Minibinder variants against the Klebsiella pneumoniae putrescine utilization regulator

The target was the putrescine utilization regulator of Klebsiella pneumoniae, possibly a single domain of it, with the sequence: MVINQDDLIEMGSQGVSMKLVHNGNPNRTLAMIFETYQPGTTTGERIKHQGEEIGTILEGEIVLTINGQSYHLVAGQSYAINTGIPHSFSNTSAGICRIISAHTPTTF

The binding site was a face of beta strands ringed by loops. The 69-residue helical minibinder placed against it began as: SSYQEILKLIFKAIRPLMDRLRNEGEDEEIWQQIRQEVERVLEDNGADGTFSLEETYDHVRELVYIALK

The predicted pose of the binder on its target:
């Protein structure tokens, strides 16, 4: 199944866009998200949920804070996190940051 | 209606509730309102016989957690 840009599901707001790639199958073993962070935006307070996320910076830069430690990532760099550990994403730059990420939920 | 179209309608409907979760934190009353919106969207689109409310709500809840990071 081909999934067009118009078929992506917007789940974000407040300057952080989270567009879900979904093939219409209710089987939910994987989620892929196109993320766009406007300048000066950050993820809000983390609502606790266990899972995994991997991602790659496609454009711009982002500050990823994991368990109190901050990492500055630029286009071409990747990350892997256990989403049950405290983390946040902050675009502290003057440009847009774009990330493609993959997620697994805690309900296996 | 396809499941992808149903999810689009659900996320459009629940966006104010997601903003409340982000601003106010975890609240089972907000989650119950999200569940009610999922049920309404399924019923309004004739999809309640095709997609289980329980399974759809569980999926939506997981996606909300992912989207809120």

Binder helix 1 lay along target I9, M11 and H22, while helix 3 covered target L20, I33 and H103. The binder's terminal K69 reached into a pocket containing target E35 and E53. All structures and binding outcomes here were computed, not measured. Each mutant was made from the baseline, the best design up to that point, and compared with it.

F11->Y + Y65->W made predicted binding much weaker. In the baseline, binder F11 rested on target I9 and M11, and binder Y65 on target I47 and H49. The mutant could not be placed reliably, so no contacts showed whether the added hydroxyl, the larger ring or both were responsible.

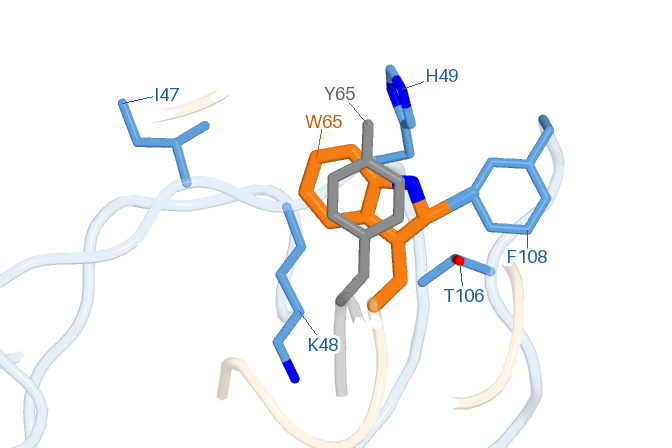
Y65->W near target I47, H49 and F108, with the old side chain in gray, the new one in orange and target residues in blue. Dashes in these pictures mark polar contacts in a single prediction; the text counts only contacts that most of the models share.

With K69->L, predicted binding was weaker. The lysine had formed salt bridges with target E35 and E53 while lying against target M18, T43 and F89. Leucine made only a backbone hydrogen bond to target I47. New backbone bonds from binder I66 and A67 to target R46 apparently did not make up for the lost charge pairing.

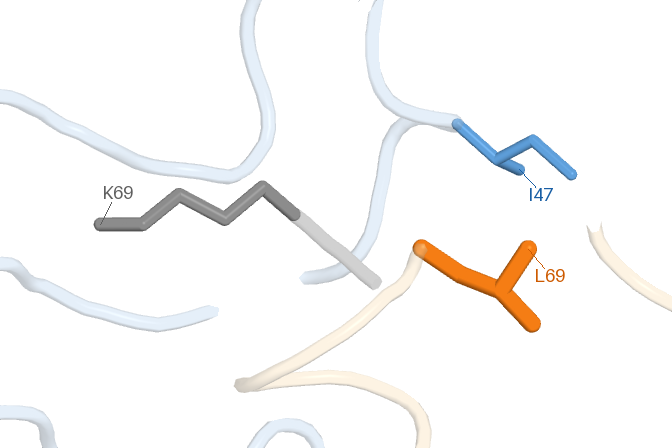
K69->L beside target I47, with the old binder laid onto the new pose.

E26->L also weakened predicted binding. Both side chains at this loop position touched target I47, and elsewhere binder K8 lost contact with target D7. A hydrophobic partner for isoleucine thus brought no benefit, though the contacts did not clearly explain the decline.

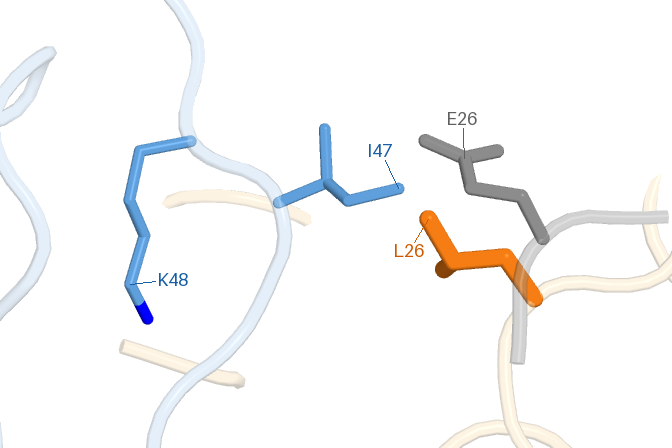
E26->L with target I47 and K48.

The mutant L7->F + E26->Q had weaker predicted binding. Binder L7 in helix 1 had fitted against target I9 and H22, which phenylalanine merely grazed, while glutamine kept the contact with target I47. The ring may have fitted poorly, but removing the charge at binder position 26 was another possible cause.

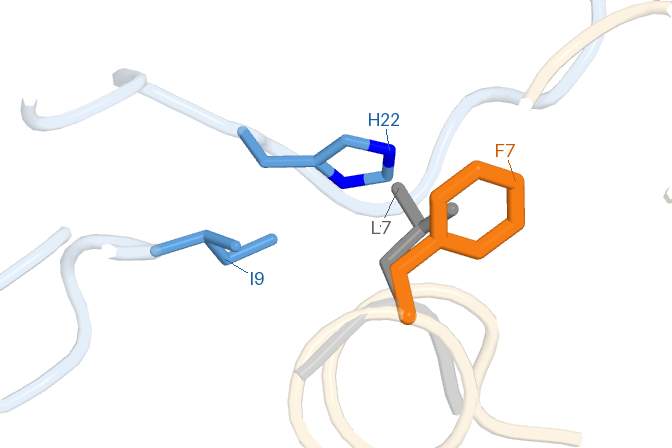
L7->F with target I9 and H22.

For E55->D + K69->Y, predicted binding was far weaker. Binder position 55 in helix 3 had no lasting target contact in either form. The tyrosine lay against target I47, K48 and H49 instead of pairing with the pocket's acids, making the lost salt bridges the likelier cause.

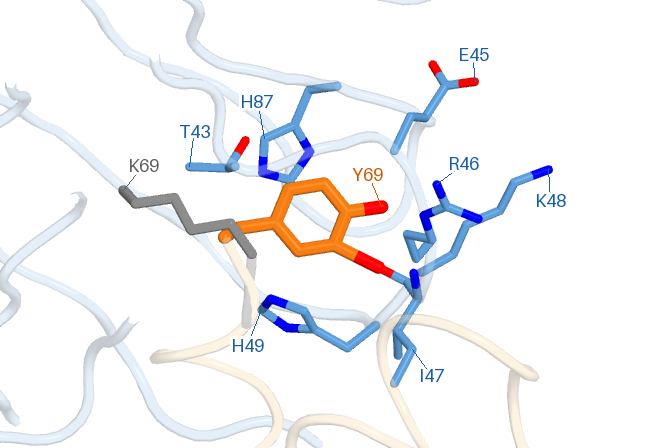
K69->Y among target T43, I47, K48, H49 and H87.

R22->L + Y65->I gave weaker predicted binding. Binder position 22 in helix 1 only skimmed the target before and after. At binder position 65, isoleucine kept contact with target H49 but not I47, suggesting that the tyrosine ring spanned the two better. Neither swap was tested alone.

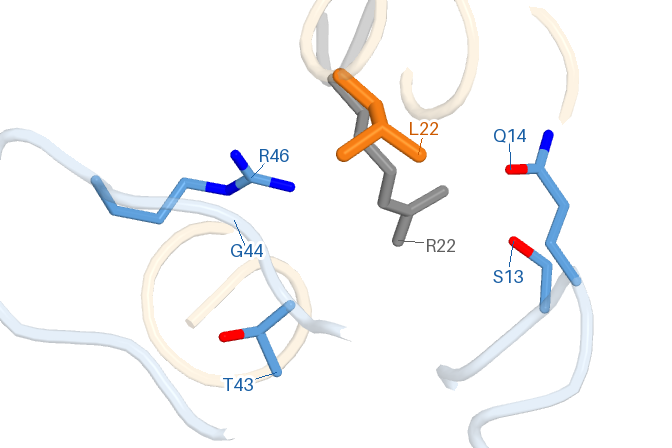
R22->L near target S13, Q14, T43 and R46.

Q4->R made predicted binding stronger and was carried forward. The glutamine in helix 1 had hydrogen-bonded to the backbone of target D7 and H22. Arginine instead lay against target D7 and I9, where a long, positive side chain plausibly suited an acid next to a hydrophobic residue. Elsewhere, binder R15 and D19 gained contacts with target S13 and Q14 respectively, and binder H59 traded packing against target H22 for a hydrogen bond.

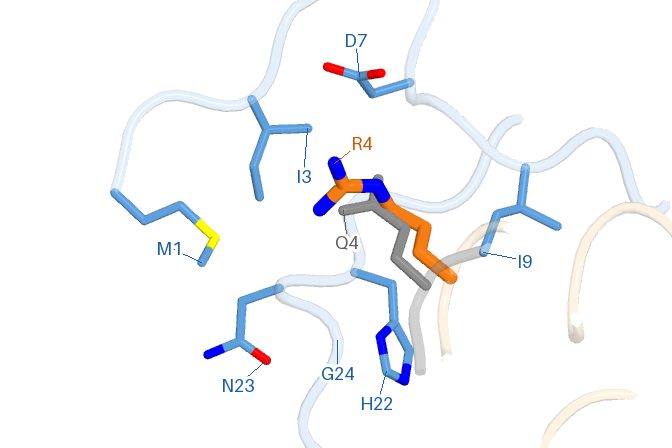
Q4->R with target D7, I9 and H22.

Against this new baseline, D19->E + K69->R weakened predicted binding. Arginine preserved both salt bridges but exchanged contact with target M18 for H103. In helix 1, the longer glutamate lost the hydrogen bond that aspartate had made to target S13. Both charges were conserved, so length or shape probably mattered at one or both positions.

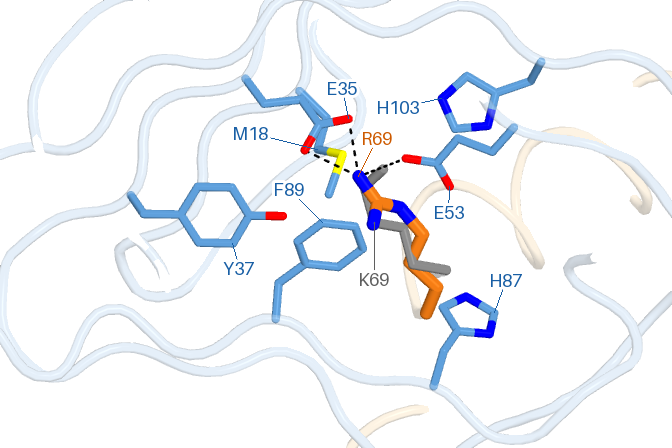
K69->R among target M18, E35, E53, F89 and H103.

K8->W + K69->V left predicted binding much weaker. In helix 1, tryptophan still met target I9 but gave up the lysine's contact with target D7 and its hydrogen bond to the target D6 backbone. Valine, short and uncharged, lost the pocket interactions and only brushed target R46, I47 and K48. Either loss could have contributed.

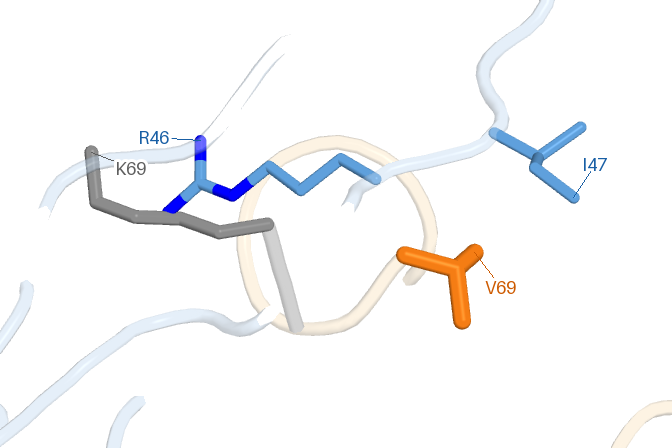
K69->V beside target R46 and I47, with the old binder laid onto the new pose.

With M18->A + L63->V, predicted binding was far weaker. Binder M18 in helix 1 had lightly touched target M11, and binder L63 in helix 3 had sat on target L20. No dependable complex emerged for the mutant. Shrinking both side chains may have left gaps at the interface or within the binder.

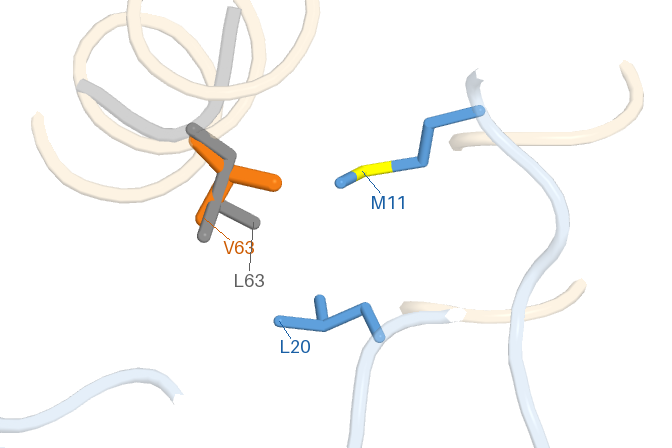
L63->V with target M11 and L20.

N23->E + I66->E weakened predicted binding greatly. Binder I66 had leaned on target H103. Glutamate there hydrogen-bonded to that histidine but brought a negative charge close to target E53, a likely source of repulsion. Binder position 23 also exchanged a backbone hydrogen bond with target R46 for a bond to target Q14, and binder E26 and Y65 both lost target I47.

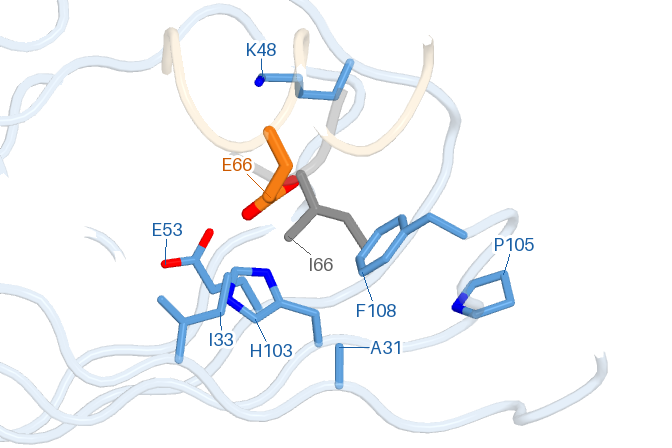
I66->E among target I33, E53 and H103.

L7->D + R15->T gave stronger predicted binding, and both swaps entered the baseline. Local contacts did not explain this: aspartate lost the close fit against target I9 and H22, and threonine lost hydrogen bonds to the backbone of target E10 and G12. In helix 3, however, binder D58 and R61 now met target F108, and binder E62 formed a salt bridge with target R28. Loosening helix 1 may have let helix 3 settle more favorably.

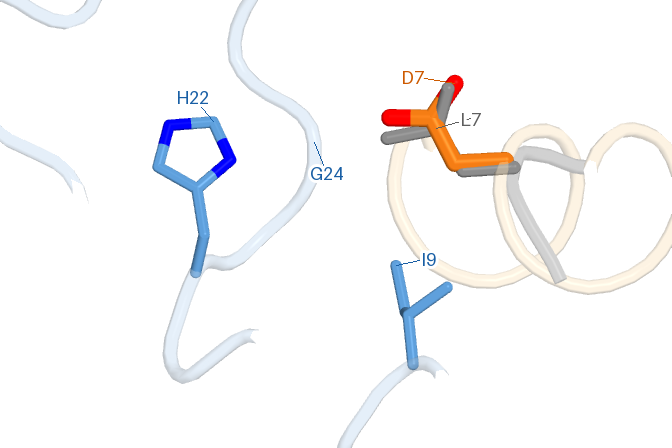
L7->D with target I9, H22 and G24.

For F11->R + L63->K, predicted binding was much weaker. Binder F11 had covered target I9 and M11, and binder L63 had touched target L20 and R28. The mutant's placement was uncertain, but two positive charges probably suited this largely hydrophobic patch poorly, especially beside an arginine.

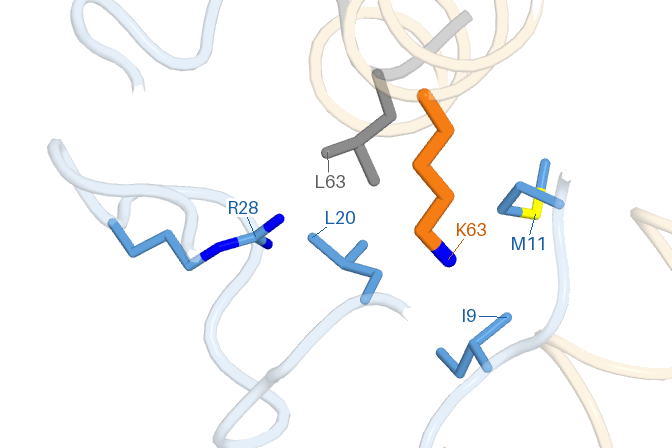
L63->K near target I9, M11, L20 and R28.

The single swap E62->P led to weaker predicted binding. Proline touched target T106, T107 and F108, but lost the glutamate's salt bridge with target R28 and its hydrogen bond to the target T106 backbone. Lacking a backbone amide hydrogen, it may also have distorted helix 3.

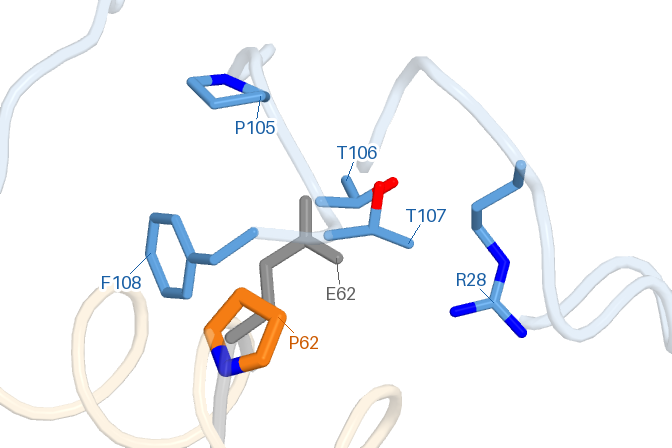
E62->P with target R28, P105, T106, T107 and F108.

R4->M + R61->I made predicted binding far weaker. Methionine lay against target M1 and H22 rather than D7 and I9, while isoleucine in helix 3 kept the contact with target F108. The salt bridge between binder E62 and target R28 also disappeared. The result was consistent with the earlier benefit of binder R4, though the two swaps were not separated.

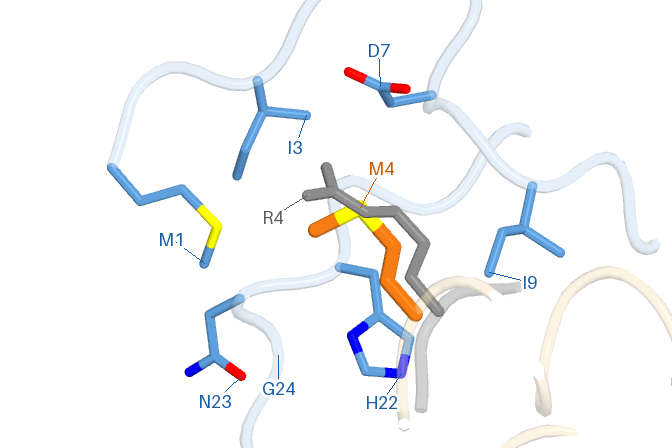
R4->M among target M1, D7, I9 and H22.

With D7->L + H59->E, predicted binding was stronger, and both swaps were kept. The restored leucine again fitted against target I9 and H22, and binder Y3 regained target H22. Binder H59 had touched only target P26, whereas glutamate added a hydrogen bond to target H22 and a salt bridge with target R28. Both hydrophobic packing and charge pairing may have helped.

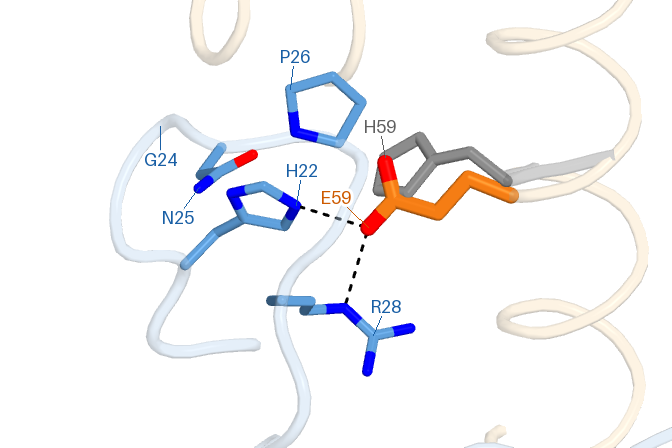
H59->E with target H22, P26 and R28.

That mutant was the best design overall, with a confidently modelled interface and much stronger predicted binding than the start. Its net changes were Q4->R + R15->T + H59->E, giving: SSYREILKLIFKAITPLMDRLRNEGEDEEIWQQIRQEVERVLEDNGADGTFSLEETYDEVRELVYIALK

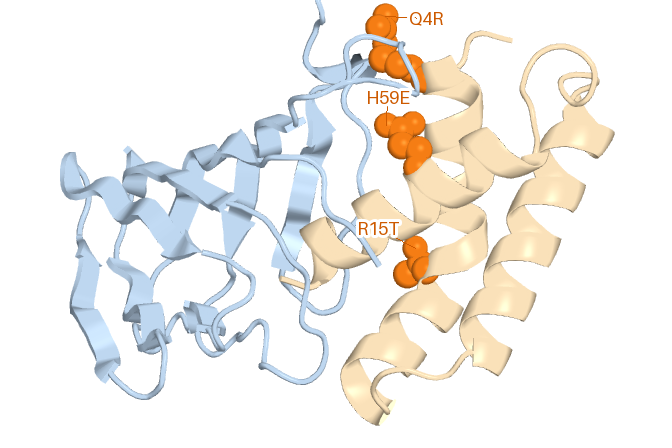
The whole final complex, with the target in pale blue, the binder in pale orange and side chains that differ from the start as orange spheres.

Taken together, the predictions favored a hydrophobic center with matched charges around it. Binder F11 and L63 covered target I9, M11 and L20, and binder I66 sat against target H103. Lysine at binder position 69 paired with target E35 and E53, and every mutant replacing it fared worse. Glutamates at binder positions 59 and 62 paired with target R28, and arginine at binder position 4 was the only swap shown to help by itself. The predictions also favored keeping binder E26 and, on evidence from paired swaps only, K8, D19 and Y65. Leucine fitted binder position 7 but was not indispensable.

The changes to avoid, as modelled, were an uncharged residue at binder position 69, proline at 62 and leucine at 26. Paired swaps further argued against placing an acid at binder position 66, close to target E53, and against making the hydrophobic center smaller or more polar.